Scientist: A strand on this target, Arg81 to Phe87, offers backbone groups that a binder strand could pair with, but its side chains alternate awkwardly: arginines at 81, 84 and 86, greasy Leu83 and Phe87 between them. Beside it lies an oily helix patch, Met61, Met64, Ala65 and Ala68, and then a polar corner at Ala34, Ser35, Asp37 and His39. How does one small protein satisfy charge, grease and bare backbone together? The target is a bacterial MaoC/PaaZ C-terminal domain-containing protein, and the binder is a 66-residue minibinder.

Target sequence: MLSPSEKKPSVGEALQPLDAGRIARSTLAFFGPASGDYHPIHLDIDVARSAGCDDVFAHGMLSMAYLARVLTNWVDQRQIRTLRGRFTAVTPIFGRPICSAVVTQISESSDGEQIATLELTTQLEDGTQTIFGSATVAI
Starting binder: MRKFTLTLEIEPKLFSEEIAESFRRQGDRFLKMLADGSPDFLLDDPDDNIKVKVTQEGNVFIFEVV

A model of the two together, with the target as the first chain:
């Protein structure tokens, strides 16, 4: 497991995963004002059900924030060069996102920086994948 | 300042204009907080001096520090 203090990762090494914990209704209530996304589909079960869902679900950017924290637990945030996320499923209320990252490439940028490329994944505790992504980080 | 790029893609089965509007607003905020070094979205405000360009191509949203 790659630790935060390591500065020269190898292809195939995994970062420390992040267990975001179970998403509570209060989690979403706080994220609304923090993000500026007050859409009631995340807060009001009647709205979510009228849209065809069983219950409210998390903002996509909350899930992306947890995934980015896998990187920022490892490196300074200013070392991140690119971040990509493809959203493939919603994160339901009371879901438990598990975020992970694996180094897939080490290269050199045109500026002479060493660059790690990582594949990123967020999965719920039940194995449902909600985000597939990638990042590049200066090392 | 180094260029940060954030790319968000929403699978078509999840896409709605409501989600698209949310991503446009929150991706901008998210990128600013990453560039500023403040990853705690619950406690911090973004640096308003950082300018972000947003481009949308269908289900794909690209955010760049300008």
């Amino acid at each position: 497991m790659l630790s935060p203090s390591e500065k020269k990762p190898s292809v195939g090494e995994a970062l420390q995963p992040l267990d975001a914990g179970r998403i509570a209704r209060s989690t979403l209530a706080f994220f609304g004002p923090a993000s500026g996304d007050y859409h009631p589909i995340h807060l009001d079960i009647d709205v979510a059900r009228s849209a065809g869902c069983d219950d409210v679900f998390a903002h996509g950017m909350l899930s992306m924030a947890y995934l980015a924290r896998v990187l920022t637990n490892w490196v300074d945030q200013r070392q991140i060069r690119t971040l990509r996320g493809r959203f493939t499923a919603v994160t339901p209320i009371f879901g438990r996102p598990i975020c992970s990252a694996v180094v897939t490439q080490i290269s050199e940028s045109s500026d002479g920086e060493q660059i790690a490329t990582l594949e990123l994944t967020t999965q719920l505790e039940d194995g449902t994948q909600t985000i597939f992504g990638s990042a590049t980080v200066a090392i | 300042m180094r260029k940060f790029t954030l790319t968000l893609e929403i699978e078509p089965k999840l896409f709605s204009e409501e989600i698209a509007e949310s991503f446009r607003r929150q991706g901008d905020r998210f990128l600013k907080m990453l560039a500023d070094g403040s990853p705690d979205f619950l406690l911090d405000d973004p640096d308003d001096n950082i300018k972000v360009k947003v481009t949308q191509e269908g289900n794909v949203f690209i955010f760049e520090v300008v």

Colleague: One caution applies throughout: the structures and the binding effects we discuss are computed, and no experiment stands behind them. The starting binder is our first reference. Its strand pairs with the target's strand, and its first helix covers the oily patch and the polar corner.

Scientist: Begin at the binder's N-terminal loop, with methionine in place of Arg2. What does that swap do?

Colleague: The modelled interaction holds level, so the reference stays. Arg2 lies against the target's Arg81, a like charge, but also forms a salt bridge with Glu113. Met2 gives up both and rests on Gln77 and Arg78. Perhaps losing a repulsion and an attraction together roughly cancels out.

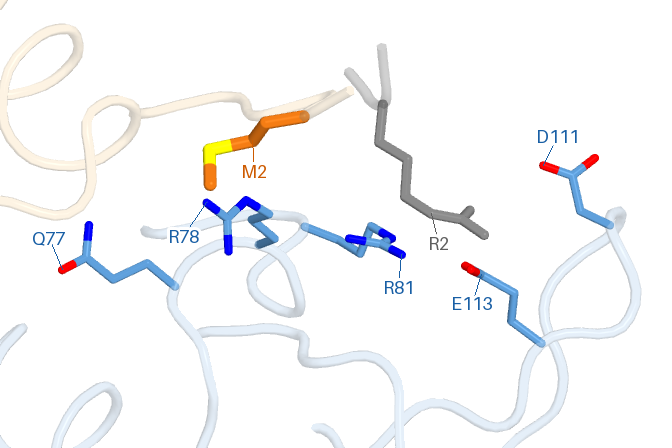
Close-up of methionine (orange) in place of Arg2 (gray), with target residues Gln77, Arg78, Arg81, Asp111 and Glu113 in blue. Each close-up shows one of several predicted models, with close polar atoms joined by dashes; the text goes by what most predictions agree on, which may be fewer bonds.

Scientist: Next, two swaps in the binder's first helix: aspartate in place of Glu18 and phenylalanine in place of Leu34.

Colleague: No real change is predicted, and neither swap is kept. Glu18 sits against the target's His39, and the shorter Asp18 hardly reaches it. Leu34 touches Gln77, while Phe34 spreads over Thr72, Gln77 and Ile80; the backbone hydrogen bond from position 34 to Gln77 survives. A contact lost at one end and some gained at the other may offset each other.

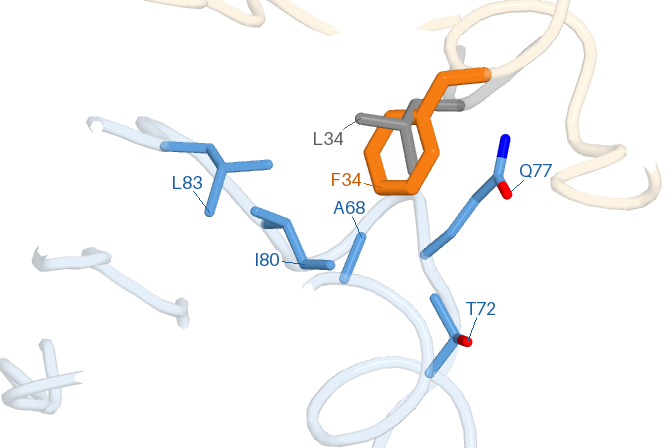
Close-up of phenylalanine in place of Leu34, with target residues Ala68, Thr72, Gln77, Ile80 and Leu83.

Scientist: Now tyrosine in place of Phe15, in a loop, together with methionine in place of Ile19, in the helix.

Colleague: The modelled interface improves, and this mutant becomes the reference, carrying Tyr15 and Met19. Neither position has a steady contact with the target before or after, so the contacts don't explain the gain. Nor can we say which swap brings it.

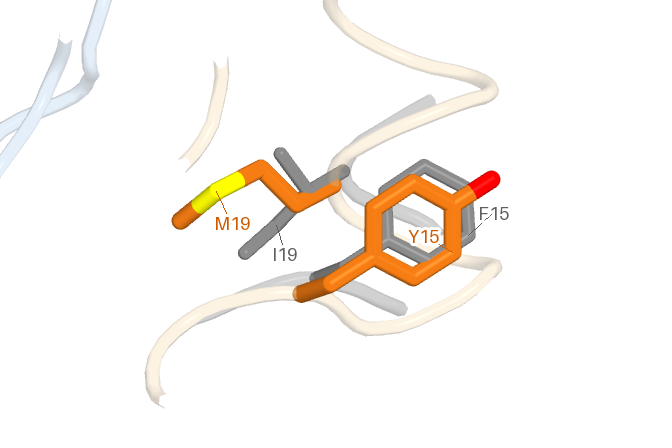
Close-up of tyrosine in place of Phe15 and methionine in place of Ile19, with no target residue close enough to be drawn.

Scientist: On that reference, consider tyrosine in place of Arg29, in the helix, with methionine in place of Ser38, in the loop after it.

Colleague: The modelled interaction gets weaker, so both swaps are dropped. The Arg29 side chain hydrogen-bonds to the backbone of the target's Ala34 and lies on Ser35. Tyr29 touches Phe31, Ala34 and Ser35 but loses that bond. Ser38 makes only a marginal contact with Gln77, and Met38 makes none. Elsewhere, Thr5 loses a backbone pairing with Arg81. The pair leaves the blame unassigned.

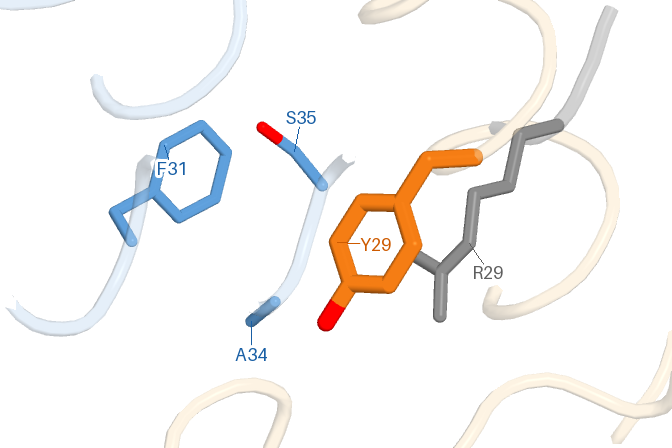
Close-up of tyrosine in place of Arg29, with target residues Phe31, Ala34 and Ser35.

Scientist: What about alanine in place of Gln26, in the middle of the helix?

Colleague: The prediction barely moves, and Gln26 remains. It packs against the target's Asp37 and Met61; Ala26 keeps Met61 and touches Ser35 instead of Asp37. Neighbours Ser22 and Arg25 pick up contacts with Asp37 and Gly36, which may make up for the smaller side chain.

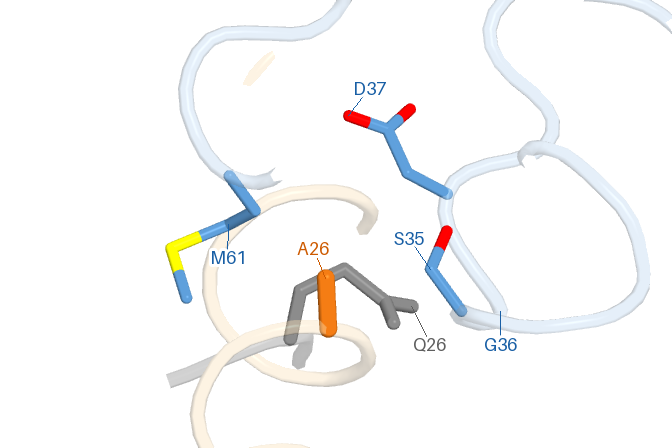
Close-up of alanine in place of Gln26, with target residues Ser35, Gly36, Asp37 and Met61.

Scientist: Then tryptophan in place of Thr7, on the pairing strand, plus histidine in place of Arg29.

Colleague: A predicted loss, and the reference stands. Trp7 keeps the backbone pairing with the target's Leu83 and Gly85 and still lies on Arg84, so its listed contacts show no fault. His29 keeps Ser35 but loses the hydrogen bond to Ala34's backbone, and Leu8 slips off Phe87. The missing bond is a plausible cause, though this pair cannot prove it.

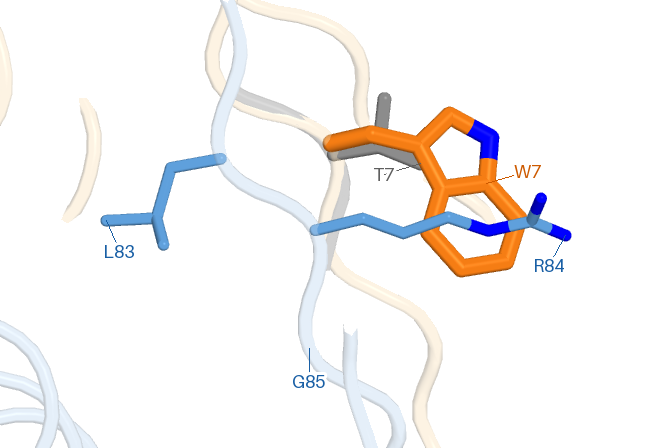
Close-up of tryptophan in place of Thr7, with target residues Leu83, Arg84 and Gly85.

Scientist: Phenylalanine in place of Leu42, in the loop beyond the helix?

Colleague: It ranks alongside the reference, so Leu42 stays. Leu42 only grazes the target's Ala34, whereas Phe42 packs against Phe30 and Phe31. Met33, however, loses its backbone hydrogen bond to Gln77. The added aromatic contact may be paid for by that loss.

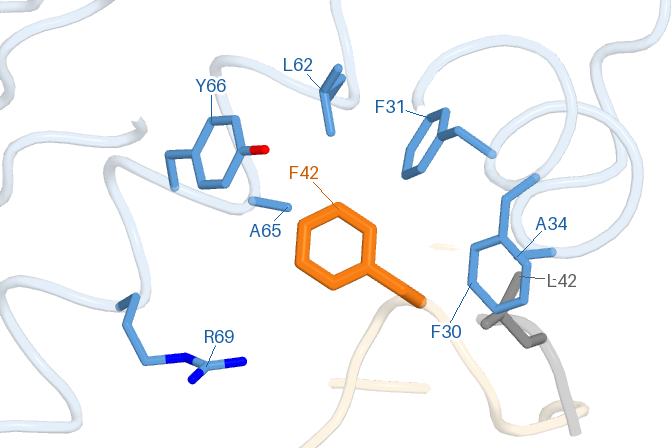
Close-up of phenylalanine in place of Leu42, the old binder laid onto the new pose, with target residues Phe30, Phe31, Ala34, Leu62, Ala65, Tyr66 and Arg69.

Scientist: And valine in place of Met1, at the very start of the chain?

Colleague: Nothing much changes in the model, and Met1 is retained. It has only a fleeting contact with the target's Arg81, and Val1 has no steady one. A residue that contributes so little contact probably has little to lose.

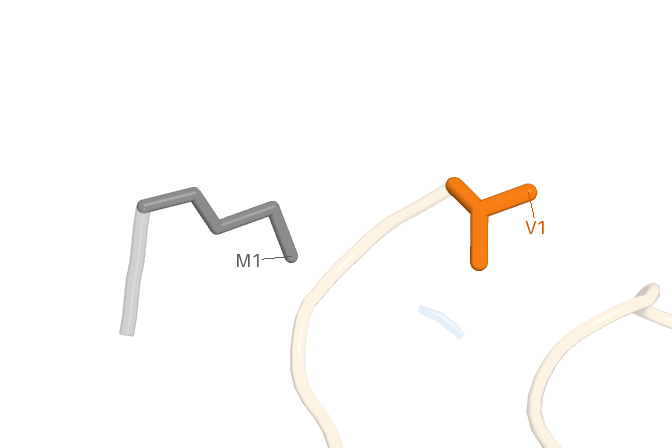
Close-up of valine in place of Met1, the old binder laid onto the new pose, with no target residue close enough to be drawn.

Scientist: Valine again, this time in place of Phe4, in the loop leading into the strand.

Colleague: The modelled interaction gets stronger, and Val4 joins the reference. Phe4 lies across the target's Ile80 and Arg81; Val4 keeps only Arg81. Meanwhile the binder's Phe41 gains Ala68 and Gln77. This is a single swap, so the gain belongs to it. A smaller side chain may let the rest of the binder settle better.

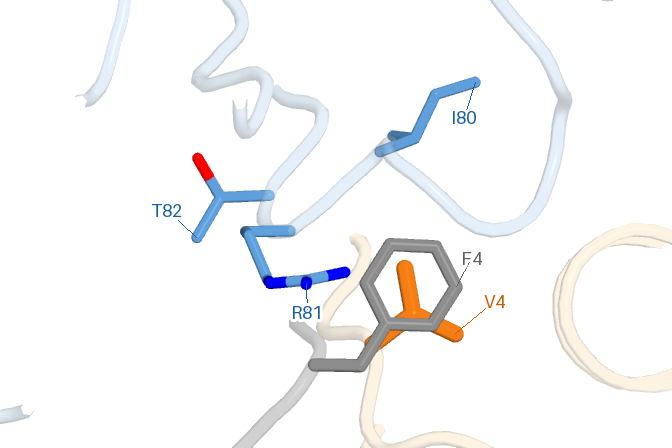
Close-up of valine in place of Phe4, with target residues Ile80, Arg81 and Thr82.

Scientist: With Val4 in place, take asparagine in place of Phe30, on the helix, and tyrosine in place of Phe41, in the following loop.

Colleague: This mutant comes out about even, and neither swap is carried forward. Phe30 sits on the target's Met61, Met64, Ala65 and Leu83, while Asn30 barely meets Met61. Tyr41 trades Ala68 and Gln77 for Ala65. Phe23 does gain Met61, but the contacts alone would suggest a loss, so they don't account for the result.

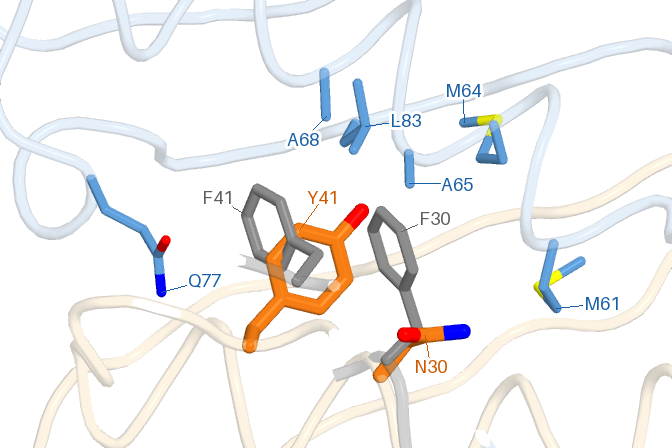
Close-up of tyrosine in place of Phe41 and asparagine in place of Phe30, with target residues Met61, Met64, Ala65, Ala68, Gln77 and Leu83.

Scientist: Back on the strand: tryptophan in place of Glu9, with isoleucine in place of Phe23 on the helix.

Colleague: The modelled interface deteriorates, and the reference is unchanged. Glu9 forms salt bridges with the target's Arg84 and Arg86. Trp9 has no charge to offer them, though it keeps the backbone pairing with Gly85 and Phe87 and still lies on Arg86. Ile23 holds on to Phe87. Losing the charge pairing may contribute, but the swaps came together.

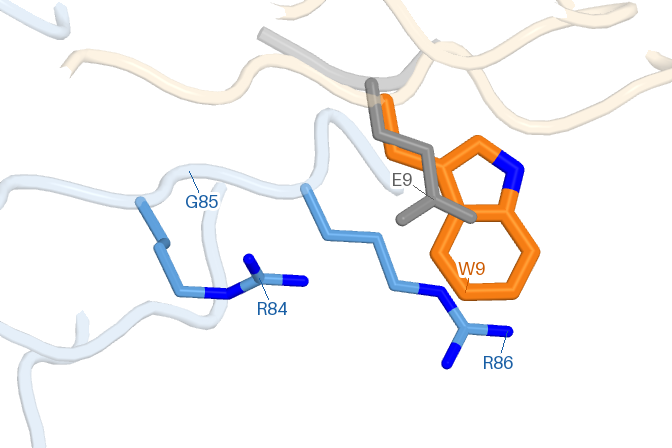
Close-up of tryptophan in place of Glu9, with target residues Arg84, Gly85 and Arg86.

Scientist: Position 29 once more, now lysine in place of Arg29 and nothing else.

Colleague: Essentially a tie, so Arg29 stays. Lys29 keeps the side-chain hydrogen bond to the backbone of the target's Ala34 and its contact with Ala34, giving up only Ser35. Another long, positively charged side chain seems able to do the same job.

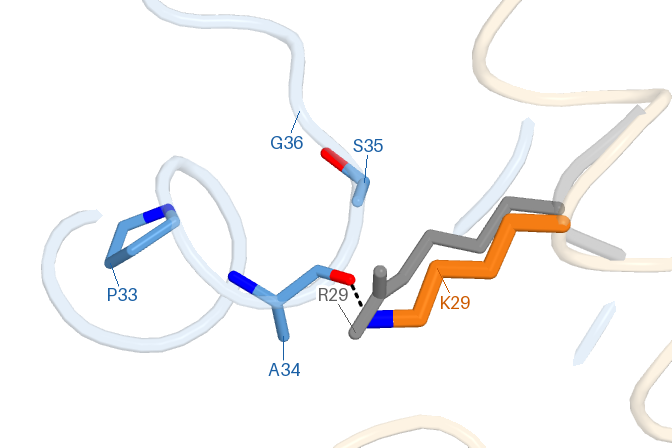
Close-up of lysine in place of Arg29, with target residues Pro33, Ala34, Ser35 and Gly36.

Scientist: Two greasy swaps on the helix: leucine in place of Gln26 and methionine in place of Phe30.

Colleague: The predicted binding is about the same, and both are set aside. Gln26 hydrogen-bonds to the target's Asp37 here; Leu26 loses that and touches Phe31, Ser35 and Met61. Met30 keeps Met61, Met64 and Ala65 but not Leu83. Contacts shift both ways elsewhere, with Phe23 gaining Met61 and Val4 leaving Arg81, which may balance out.

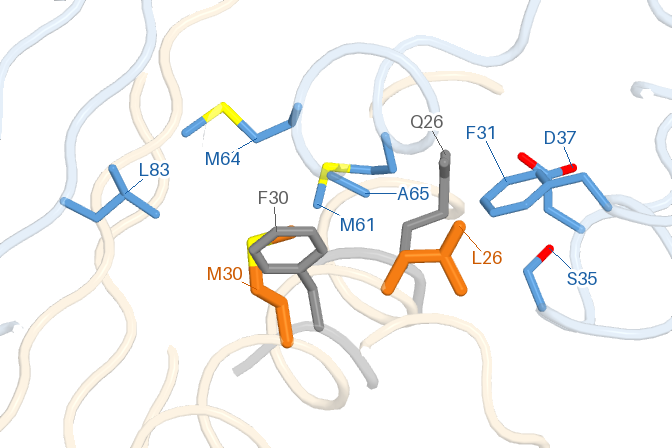
Close-up of methionine in place of Phe30 and leucine in place of Gln26, with target residues Phe31, Ser35, Asp37, Met61, Met64, Ala65 and Leu83.

Scientist: Glutamine in place of Glu9, then, with valine in place of Gln26?

Colleague: Again the model sees little difference, and the reference holds. Gln9 loses the salt bridges to the target's Arg84 and Arg86 but keeps the backbone pairing and the contact with Arg86. Val26 loses the hydrogen bond to Asp37 yet packs on Ser35, Asp37 and Met61. Gln9 is uncharged but still polar, which may be easier to accommodate between arginines than tryptophan.

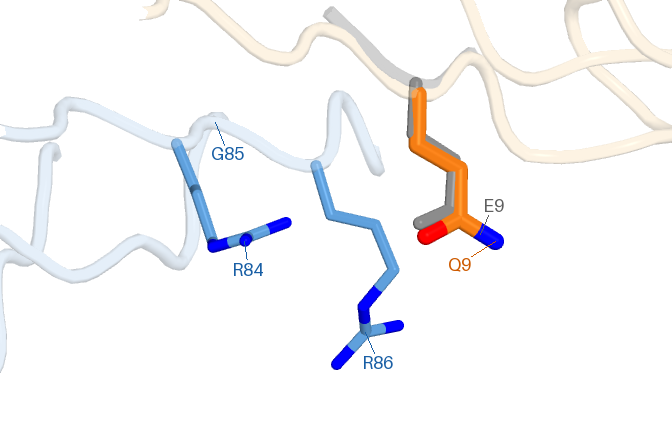
Close-up of glutamine in place of Glu9, with target residues Arg84, Gly85 and Arg86.

Scientist: Can we see tyrosine in place of Arg29 by itself?

Colleague: Alone, it brings a predicted loss, and Arg29 is kept. Tyr29 still touches the target's Ala34 and Ser35, but the hydrogen bond to Ala34's backbone is gone. Val4, Leu8 and Phe23 also lose contacts, with Arg81, Met64 and Phe87. Since lysine keeps the bond and holds level, the bond looks like the feature that matters.

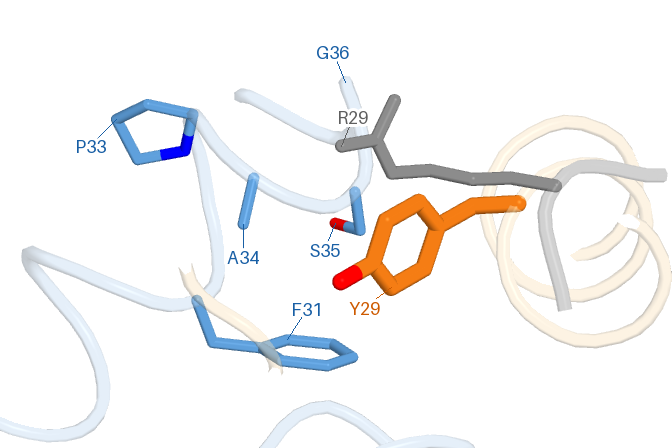
Close-up of tyrosine in place of Arg29, with target residues Phe31, Pro33, Ala34, Ser35 and Gly36.

Scientist: Now threonine in place of Arg2, in the N-terminal loop, and isoleucine in place of Ser22, on the helix.

Colleague: A predicted gain, and both swaps enter the reference. Arg2 hydrogen-bonds to the backbone of the target's Gln77 and Arg78; Thr2 makes no steady contact. Ser22 hydrogen-bonds to Asp37, whereas Ile22 packs against His39. Glu18 now hydrogen-bonds to His39, and the Gln26 side chain bonds to Ser35's backbone instead of Asp37. The new contacts around His39 and Ser35 may help, but the two swaps can't be separated.

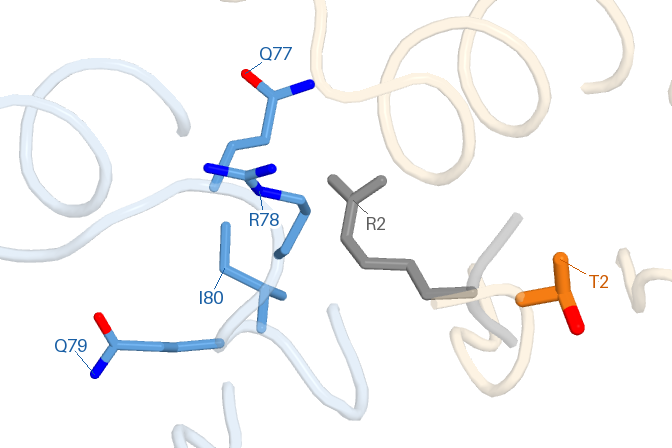
Close-up of threonine in place of Arg2, with target residues Gln77, Arg78, Gln79 and Ile80.

Scientist: On this newest reference, valine in place of Thr7, on the strand, with leucine in place of Phe41, in the loop.

Colleague: The modelled interaction is neither better nor worse to any real degree, so both are left out. Val7 keeps the backbone pairing with the target's Leu83 and Gly85 and the contact with Arg84. Leu41 keeps Gln77 but loses Ala65 and Ala68, while neighbouring Leu42 picks up Ala65, perhaps compensating.

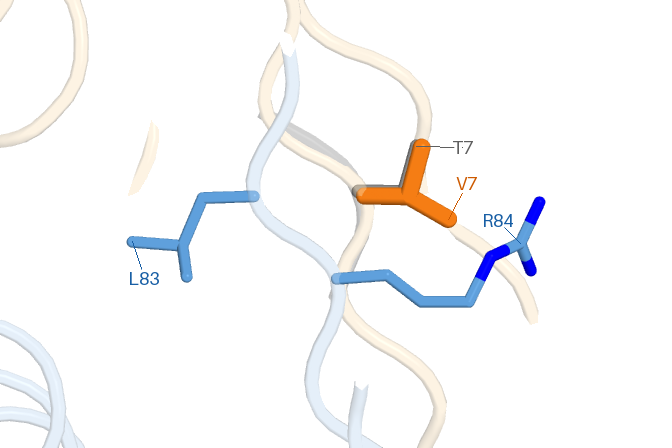
Close-up of valine in place of Thr7, with target residues Leu83 and Arg84.

Scientist: And leucine in place of Gln26, alone this time?

Colleague: The modelled interaction gets weaker, and Gln26 stays. Leu26 still packs on the target's Ser35, Asp37 and Met61 but cannot make the hydrogen bond to Ser35's backbone. Phe41 also loses Ala68. Nonpolar swaps here held level in earlier references, so the penalty may depend on the new surroundings, where Gln26 has that bond.

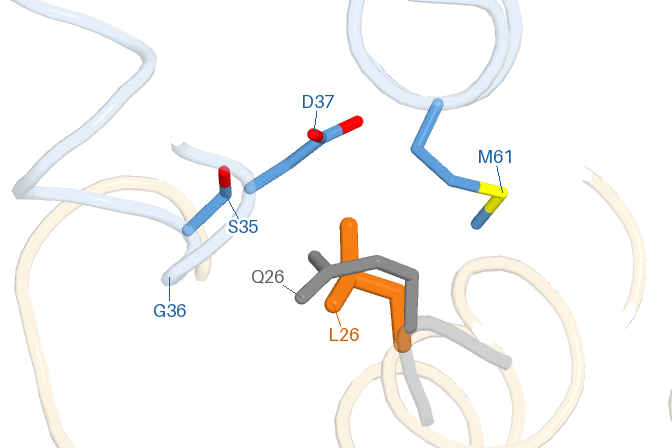
Close-up of leucine in place of Gln26, with target residues Ser35, Gly36, Asp37 and Met61.

Scientist: Where does that leave the best design?

Colleague: It is the mutant that added Thr2 and Ile22, on top of Val4, Tyr15 and Met19. Its predicted improvement over the starting binder is large. Whether it binds in reality is unknown.

Final binder: MTKVTLTLEIEPKLYSEEMAEIFRRQGDRFLKMLADGSPDFLLDDPDDNIKVKVTQEGNVFIFEVV

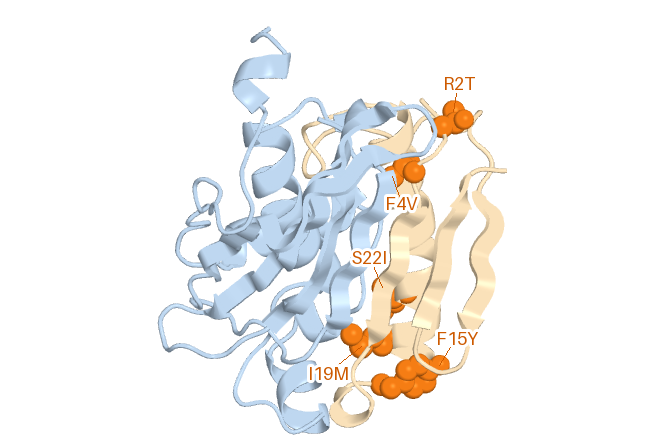
The whole final complex, with the target in pale blue, the binder in pale orange, and the side chains that differ from the start as orange spheres.

Scientist: So what does this target want from a binder?

Colleague: The predictions favor a strand, binder residues 5 to 9, that pairs by backbone with the target's Arg81 to Phe87. Position 7 tolerates valine, at least alongside Leu41. At position 9, glutamate can pair with Arg84 and Arg86; glutamine holds level in its mutant, so the charge isn't proven essential, but tryptophan appears only in a weaker one.

Scientist: And the helix?

Colleague: Position 29 gives the clearest lesson: choose a long, positive side chain, arginine or lysine, that can bond to Ala34's backbone, and avoid tyrosine. Histidine is suspect too, though it was tried only alongside Trp7. Keep glutamine at 26 when Ile22 is present. Ile22 near His39 looks favorable, but it shares its credit with Thr2.

Scientist: What of the greasy patch and the loops?

Colleague: Phe30 and Phe41 cover Met61, Met64, Ala65 and Ala68, yet their replacements, always tested in pairs, hold level, so large aromatics there look useful rather than strictly required. At position 4, the predictions favor compact valine over phenylalanine. Tyr15 and Met19 are worth keeping as a pair, with the reason left open. Above all, more contact isn't automatically better: Phe34 and Phe42 add contacts in mutants that gain nothing, while Val4 touches less and comes out ahead.